Side-chain replacements in a nanobody directed at DsrE

The target was the bacterial sulfur reduction protein DsrE: MARNLQEVSTVEAQKKVLIIQTSGLKTPERIPAPFFIATTAAAMDMDATVVFTMQGASIVRKGAAERTRIKEGGATIASFLDQAIESGVKLMVCHQALDLVGMEPDDCIEAVQEVVGAAAMLDMALESDIVLTF

The starting binder was this nanobody, numbered sequentially along its chain: QVQLVETGGGLVQPGGSLRLSCTASGFSSYYAPEHWVRQAPGKGLEWLSSIGIKRSDKSYADSVKGRFTISRDNAKNTLYLQMNSLQPDDTAVYFCARGDYARGSGEMAYWGQGTQVTVSS

Modelled complex:
């Protein structure tokens, strides 16, 4: 089974996935899918980023994911968040979303790399191959 | 356009103190890790201190630990370096730098013009 070098070269470009997480801790059943997808994308060698917007910013408040379960008796949000982080998923949070949920950058978990605004989100989306919103 | 501007340099006697400021504007992200770096005459760049998006997330080079304090005022979008117990070998041009991870840049992709600090009798 022989491949020509041109086909191998065109497959080398890393795909970028941007996940815009709008759902927060008030709807915990909505949280596993975006993190599972982001973790899977990273496992497929994609460049995966989650930007927390709106109520989604509450997920990255220190201590919150550990105290929140998907459902009664179920897994914590932290288990999905930690798996995504360990897989190399990048985490960013929207500045307006921090304000919306009464947070400051100091209140975020260590894994949040950057606080972004609308311009940065548009730039990331324009450079992304896949944009998903939850 | 992106801009970092340092201020607060000057001439100070040994044992004295200075506070440097760095004001950021034009960045697409509000908060990213920020750094202080200096270049003494005839020497290369020396990293001094960093602060994360959390103001408690600070690190220092051994050469300045205990004498220099990095801080940030988020309301003013201003990074500070408080320098105490200054010695003649602290004489350098001091730069602030920051990254832009949202645009795929490294941790020190953007630099200010620098401000001169001179410690002399």
């Amino acid at each position: 089974m022989a491949r020509n070098l041109q086909e191998v070269s065109t497959v080398e470009a890393q795909k970028k996935v941007l996940i815009i997480q709008t759902s927060g801790l008030k709807t915990p059943e909505r949280i596993p899918a975006p993190f599972f997808i982001a973790t899977t994308a990273a496992a497929m060698d994609m460049d995966a980023t989650v930007v927390f917007t709106m109520q989604g910013a509450s997920i990255v408040r220190k201590g919150a994911a550990e105290r929140t379960r998907i459902k009664e008796g179920g897994a914590t949000i932290a288990s999905f968040l930690d798996q995504a982080i360990e897989s190399g998923v990048k985490l960013m949070v929207c500045h307006q979303a921090l304000d919306l949920v009464g947070m400051e950058p100091d209140d975020c978990i260590e894994a949040v790399q950057e606080v972004v605004g609308a311009a940065a989100m548009l730039d990331m989306a324009l450079e992304s191959d896949i944009v998903l919103t939850f | 356009q992106v801009q970092l501007v340092e201020t607060g340099g000057g001439l100070v006697q040994p044992g004295g103190s200075l506070r440097l400021s760095c004001t950021a504007s034009g960045f697409s992200s509000y908060y990213a890790p920020e750094h202080w770096v200096r270049q003494a005459p005839g020497k290369g760049l020396e990293w001094l201190s960093s602060i994360g998006i959390k103001r408690s997330d600070k690190s220092y080079a051994d050469s300045v630990k205990g004498r220099f304090t990095i801080s940030r005022d988020n309301a003013k979008n201003t990074l500070y370096l408080q320098m105490n117990s200054l010695q003649p070998d602290d004489t350098a041009v001091y730069f602030c730098a920051r990254g832009d991870y949202a645009r795929g840049s490294g941790e020190m992709a953007y630099w200010g013009q620098g401000t001169q600090v001179t410690v002399s009798s």

All structures and binding effects described here were inferred by computation, and none was measured.

The first round made the replacement I53W in CDR2 of the starting design, which served as the template, meaning the best design so far. I53 had rested against target V112. The mutant was expected to bind DsrE less avidly than the template and was set aside. It could not be placed reliably on the target, perhaps because the indole ring was too large for the space that isoleucine occupied.

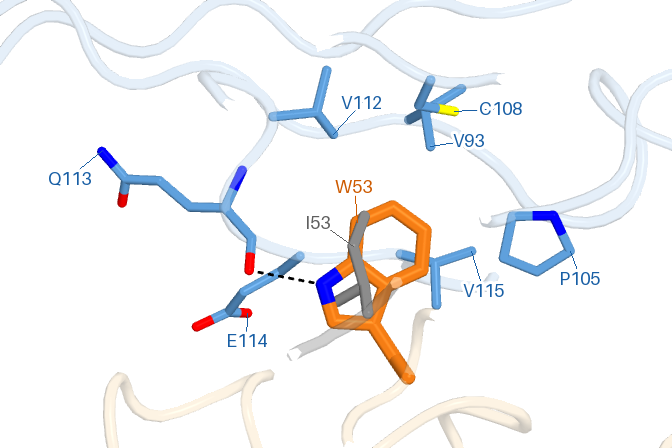
Binder I53W, with the old side chain in gray, the new one in orange, and target residues including C108, V112 and E114 in blue. Here and below, any dashes link polar atoms that lie close in one sampled model; the text counts only contacts that most of the models share.

Round two tested R103Y in CDR3, where the arginine had formed a salt bridge with target D123. The binder bearing R103Y was predicted to engage the target less tightly than the template did. No dependable model of the complex emerged, but a neutral tyrosine cannot pair charges with an aspartate, which may account for the loss.

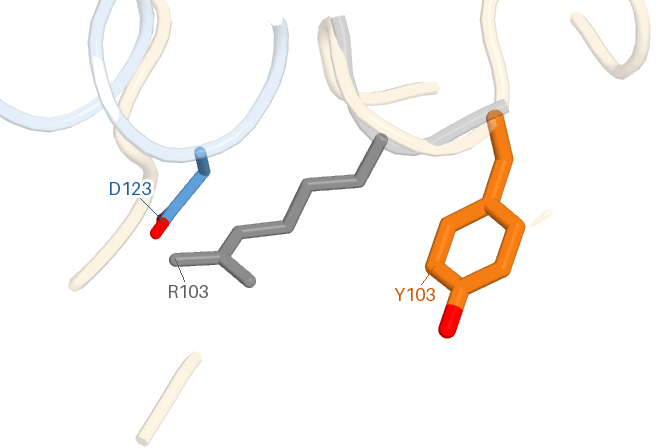
Binder R103Y beside target D123.

In round three, Y30S altered a CDR1 residue that lay against target H95, V115, V116 and G117 and shared a main-chain hydrogen bond with V115. In simulations of the complex, the variant was predicted to bind less favorably than the template. Its position on the target was uncertain. Serine probably covered too little of the surface on which the ring had rested.

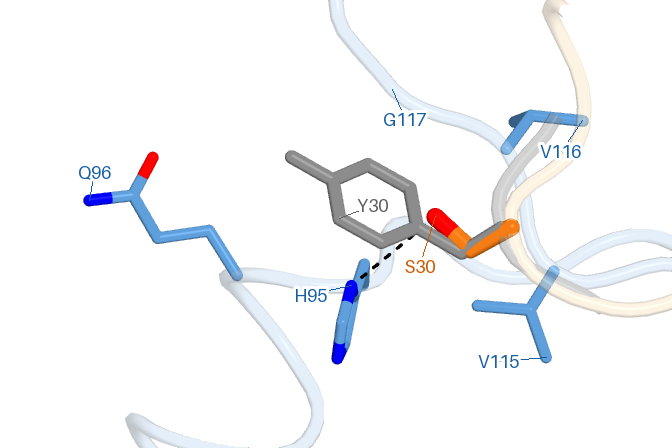
Binder Y30S with target H95, Q96, V115, V116 and G117.

Round four introduced R55P in CDR2. R55 had held target D106 through packing, a salt bridge and a hydrogen bond from its own backbone. Swapped into the template, the change impaired predicted binding. The new contacts could not be established, but proline has neither a positive charge nor a backbone NH, so it was probably a poor partner for the aspartate.

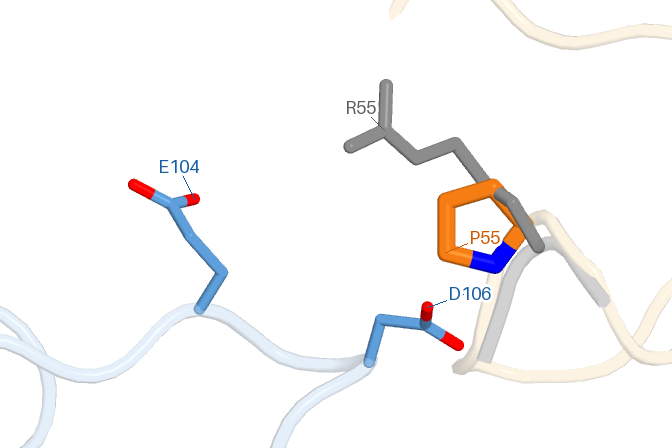
Binder R55P near target E104 and D106.

Round five tried Y30F, removing only the hydroxyl from the tyrosine that touched target H95 and V115 through G117. The mutant was expected to bind less avidly than the template, and it settled into no clear binding mode. An aromatic ring alone was apparently insufficient here, although the tyrosine's contacts did not reveal why the hydroxyl should matter.

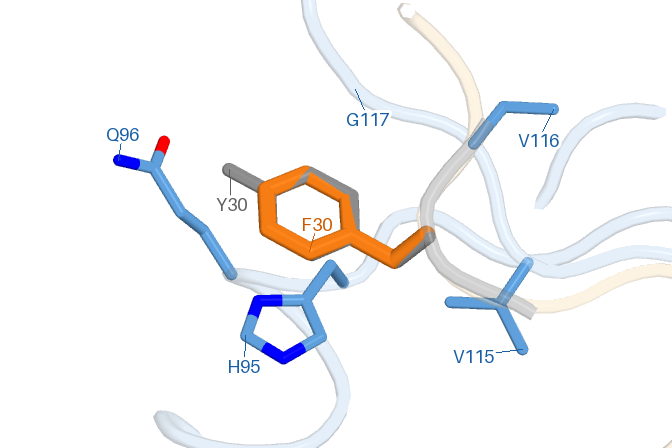
Binder Y30F with target H95, Q96 and V115 through G117.

Round six combined R55K, A102S and R103Y. The arginines had formed salt bridges with target D106 and D123, respectively, while A102 touched target M124 and hydrogen-bonded through its backbone to E114. The binder bearing all three was predicted to engage the target less tightly than the template did. Its geometry remained unresolved. R103Y had been unfavorable alone and may have contributed, but the effects of the other two could not be separated.

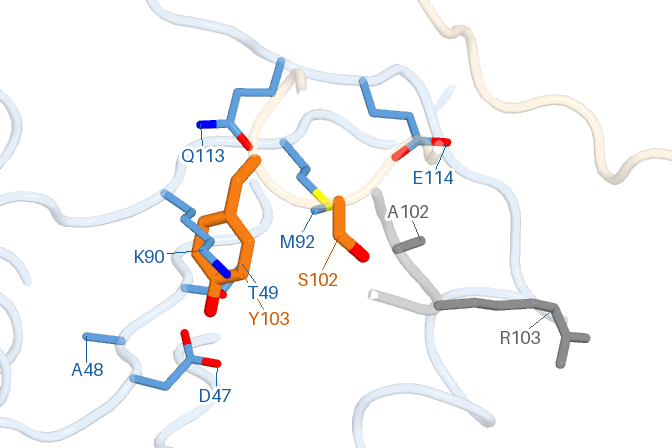
Binder A102S and R103Y, laid onto the earlier design's pose, with target residues including K90, M92, Q113 and E114.

Round seven made Y31S in CDR1. Y31 had leaned on target P105 and V115, with a hydrogen bond joining its backbone to that of V115. The variant's computed binding was less favorable than the template's. No trustworthy placement was found, and a small polar side chain probably could not replace the ring against these nonpolar residues.

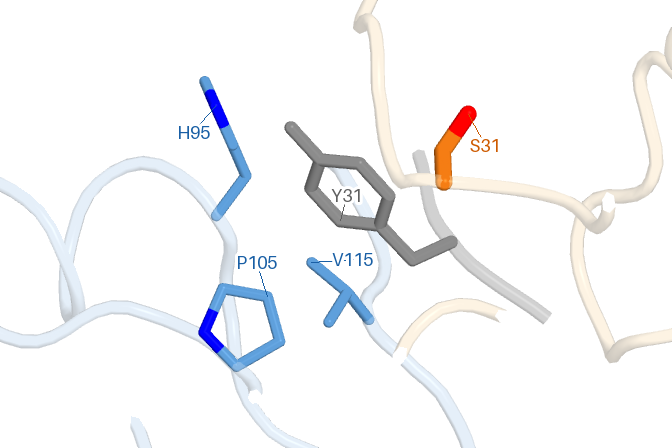
Binder Y31S among target H95, P105 and V115.

Round eight made S28D, also in CDR1, where the serine had touched target A120. Swapped into the template, the change greatly boosted predicted binding, and this variant became the new template. D28 lay against target A119 and formed a main-chain hydrogen bond with G117. Elsewhere, binder R103 gained contact with target A120, while binder S29 lost its packing against E114 and V116. Target G117 leads into a helix that starts at A118. The first turn of a helix exposes backbone NH groups and carries a partial positive charge, so an aspartate was probably well suited to capping it.

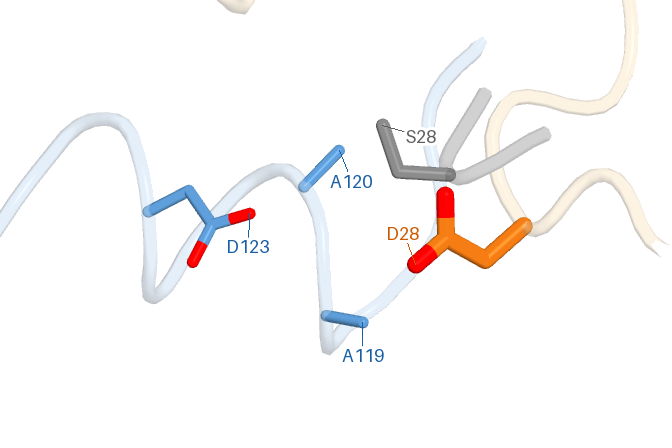
Binder S28D with target A119, A120 and D123.

Round nine applied I53L to the template carrying D28, in which I53 contacted target C108, V112 and E114. The mutant was expected to bind far less avidly than the template, and its orientation on DsrE could not be assigned. Leucine matches isoleucine in size and is similarly hydrophobic but branches at a different carbon. Together with I53W, the result suggested that this site was sensitive to shape.

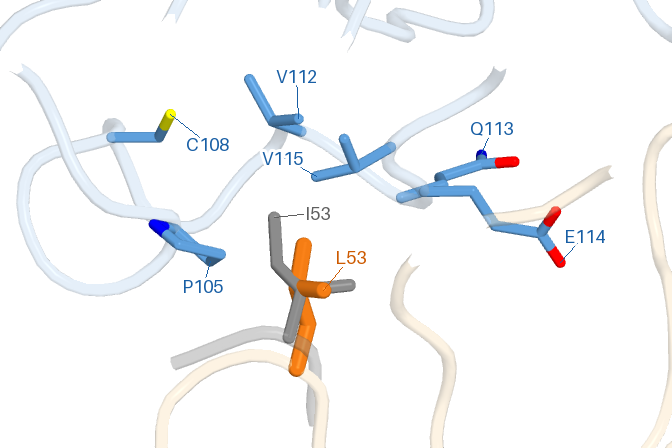
Binder I53L with target P105, C108 and V112 through V115.

Round ten brought together S29K, D100H and R103N. S29 had hydrogen-bonded to target E114, D100 had sat near the like charge of that glutamate, and R103 had touched target A120 and formed a salt bridge with D123. The binder bearing these replacements was predicted to engage the target far less tightly than the template did. No credible complex was obtained. Losing the serine's hydrogen bond and the arginine's salt bridge may have outweighed any relief of repulsion at position 100, but no single replacement could be blamed.

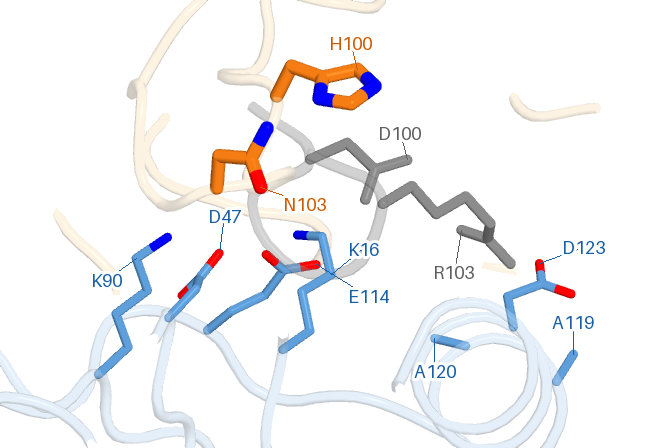
Binder R103N and D100H, laid onto the earlier design's pose, with target residues including E114, A119, A120 and D123.

Round eleven tested A102Y in CDR3. The alanine had nestled against target M92 and M124, with its backbone hydrogen-bonded to E114. In simulations, the variant was predicted to bind far less favorably than the template. Y102 touched target M92, E114, A120 and M124, but the backbone hydrogen bond was gone. Binder I53 lost contact with target C108 and E114, binder R103 left A120, and binder D28 came near the like charge of D123. The large ring seemed to have disturbed the surrounding fit, at a cost not repaid by a new salt bridge from binder K54 to target E110 or by renewed packing of binder S29 against E114.

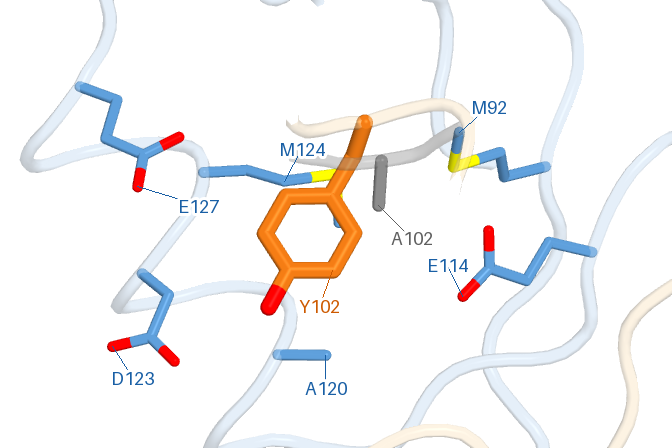
Binder A102Y, with the old binder laid onto the new pose, among target residues including M92, E114, A120 and M124.

Round twelve combined R55K, Y101R and E107A. R55 had been paired with target D106, Y101 had touched target Q113 and hydrogen-bonded through its backbone to E114, and E107 in CDR3 had made no lasting contact. Swapped into the template, the changes boosted predicted binding, and all three were carried forward.

The nanobody shifted on the target. R101 formed a salt bridge with target E114 and lay along A120 and M124, K55 kept the backbone hydrogen bond to D106 without the salt bridge, and A107 still had no steady partner. Binder D28 gained hydrogen bonds to the backbone of target G117 and A118. In exchange, binder Y31 lost its main-chain bond to V115, and binder A32 and I53 lost contact with E114 and C108, respectively. Arginine plausibly suited position 101 because it offered a charged tip to the glutamate and an aliphatic stem to the nonpolar neighbors, but the gain could be credited only to the set.

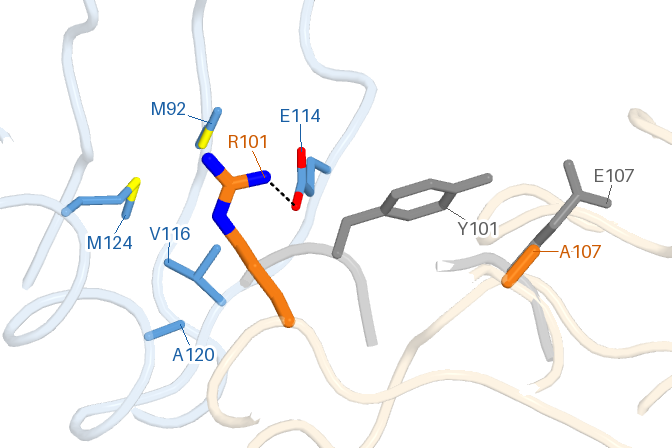
Binder Y101R and E107A, with the old binder laid onto the new pose, and target M92, E114, V116, A120 and M124.

Round thirteen made Y30N, I53L and K54M. In the shifted template, Y30 rested on target H95 and hydrogen-bonded to it through its own backbone, and I53 touched target P105, Q113 and E114. K54 lay across target P105 and D106 and donated hydrogen bonds to the backbone of I109, E110 and V112. The triple mutant was expected to bind far less avidly than the template. N30 kept only the packing against H95, L53 touched P105, E114 and V115, and M54 touched P105 and C108. Methionine cannot donate hydrogen bonds to loop carbonyls as the lysine's ammonium group did. That was a likely cost, although I53L had also been damaging by itself in an earlier template.

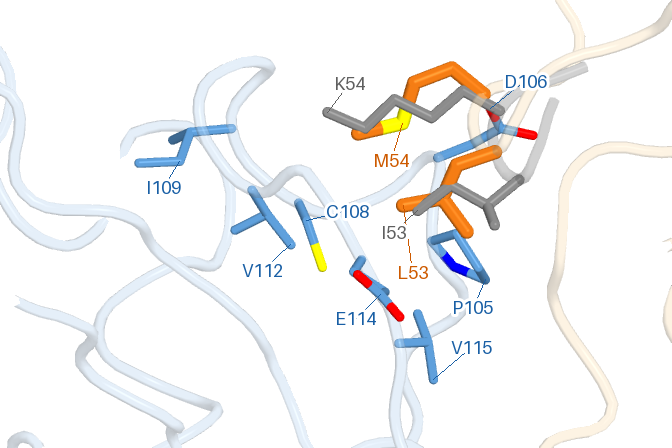
Binder K54M and I53L with target residues including P105, D106, C108, I109 and V112.

Round fourteen combined Y30F, Y31M and R101K. Y30 had contacted target H95, and Y31 had lain among target H95, L98, P105 and V115. R101 had bridged to target E114 while touching A120 and M124. The binder bearing these replacements was predicted to engage the target far less tightly than the template did, and its contacts could not be modelled reliably. Methionine may have covered the nonpolar patch less well than a ring, and lysine may have lacked the reach of arginine, but neither effect was isolated from the other or from Y30F.

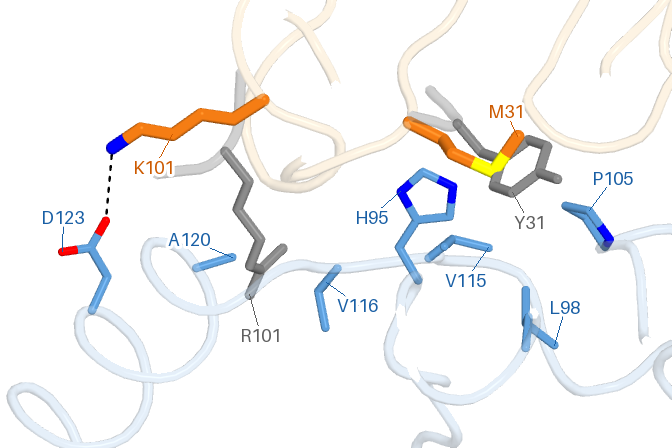
Binder Y31M and R101K with target residues including H95, L98, P105, V115 and A120.

Round fifteen tested Y30P, replacing the tyrosine that lay against target H95 and bonded to it through the backbone. In simulations, the variant was predicted to bind more favorably than the template, and the replacement was kept. P30 still touched H95, while the backbone hydrogen bond to that histidine now came from binder D28. Serine and phenylalanine had been tried singly when Y30 covered a broader surface, and after the shift the ring may have become dispensable. Proline, unlike the other residues tried here, may also have stiffened CDR1 in a suitable shape.

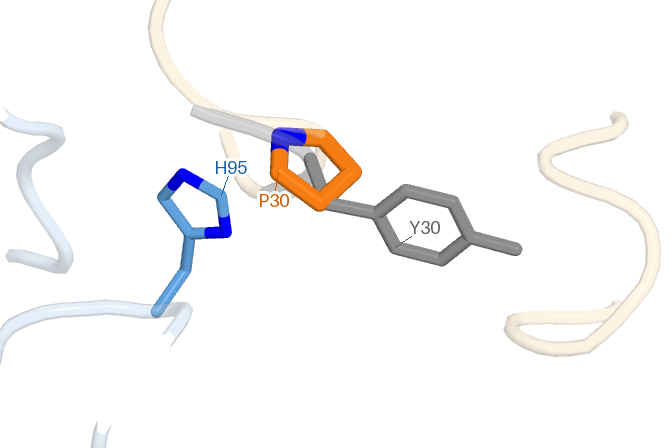
Binder Y30P beside target H95.

The best design overall carried S28D, Y30P, R55K, Y101R and E107A. Its interface was modelled with confidence, and it was predicted to bind far better than the starting nanobody. Its sequence was: QVQLVETGGGLVQPGGSLRLSCTASGFDSPYAPEHWVRQAPGKGLEWLSSIGIKKSDKSYADSVKGRFTISRDNAKNTLYLQMNSLQPDDTAVYFCARGDRARGSGAMAYWGQGTQVTVSS

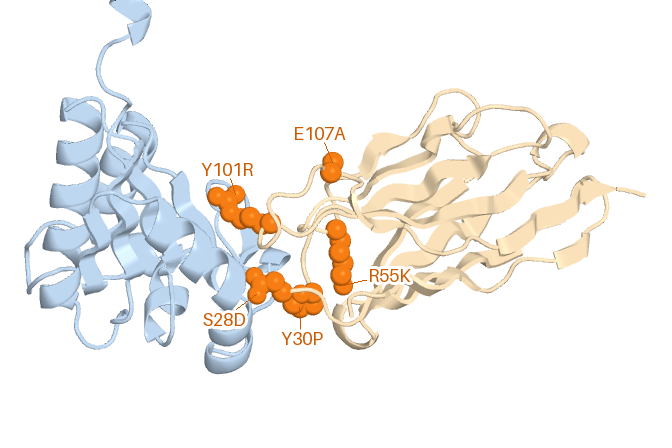
The whole final complex, with the target in pale blue, the binder in pale orange and the side chains that differ from the start as orange spheres.

In CDR1, the predictions favored an aspartate at binder position 28, where it could hydrogen-bond to the backbone of target G117 through A120 at the start of a helix. They also favored a tyrosine at 31 against target H95, L98, P105 and V115 and, in the shifted arrangement, a proline at 30 against H95. In CDR2 they favored isoleucine at 53 against target P105, Q113 and E114, and a residue at 55 with a backbone NH available for D106. Lysine at 54, bonded to the target loop at I109, E110 and V112, also appeared useful, as did arginine at 101 in CDR3, paired with target E114 beside M92, A120 and M124. These two positions, however, were changed only in combination with others.

The predictions disfavored a larger or differently branched side chain at binder position 53, serine at 31, proline at 55 and a bulky ring in place of alanine at 102. They also disfavored serine or phenylalanine at 30 in the starting arrangement, and the removal of R103 while it was paired with target D123, although that pair was absent from the final interface. Overall, they favored a binder that met the exposed backbone of DsrE with suitably charged side chains and fitted closely against the nonpolar surface in between.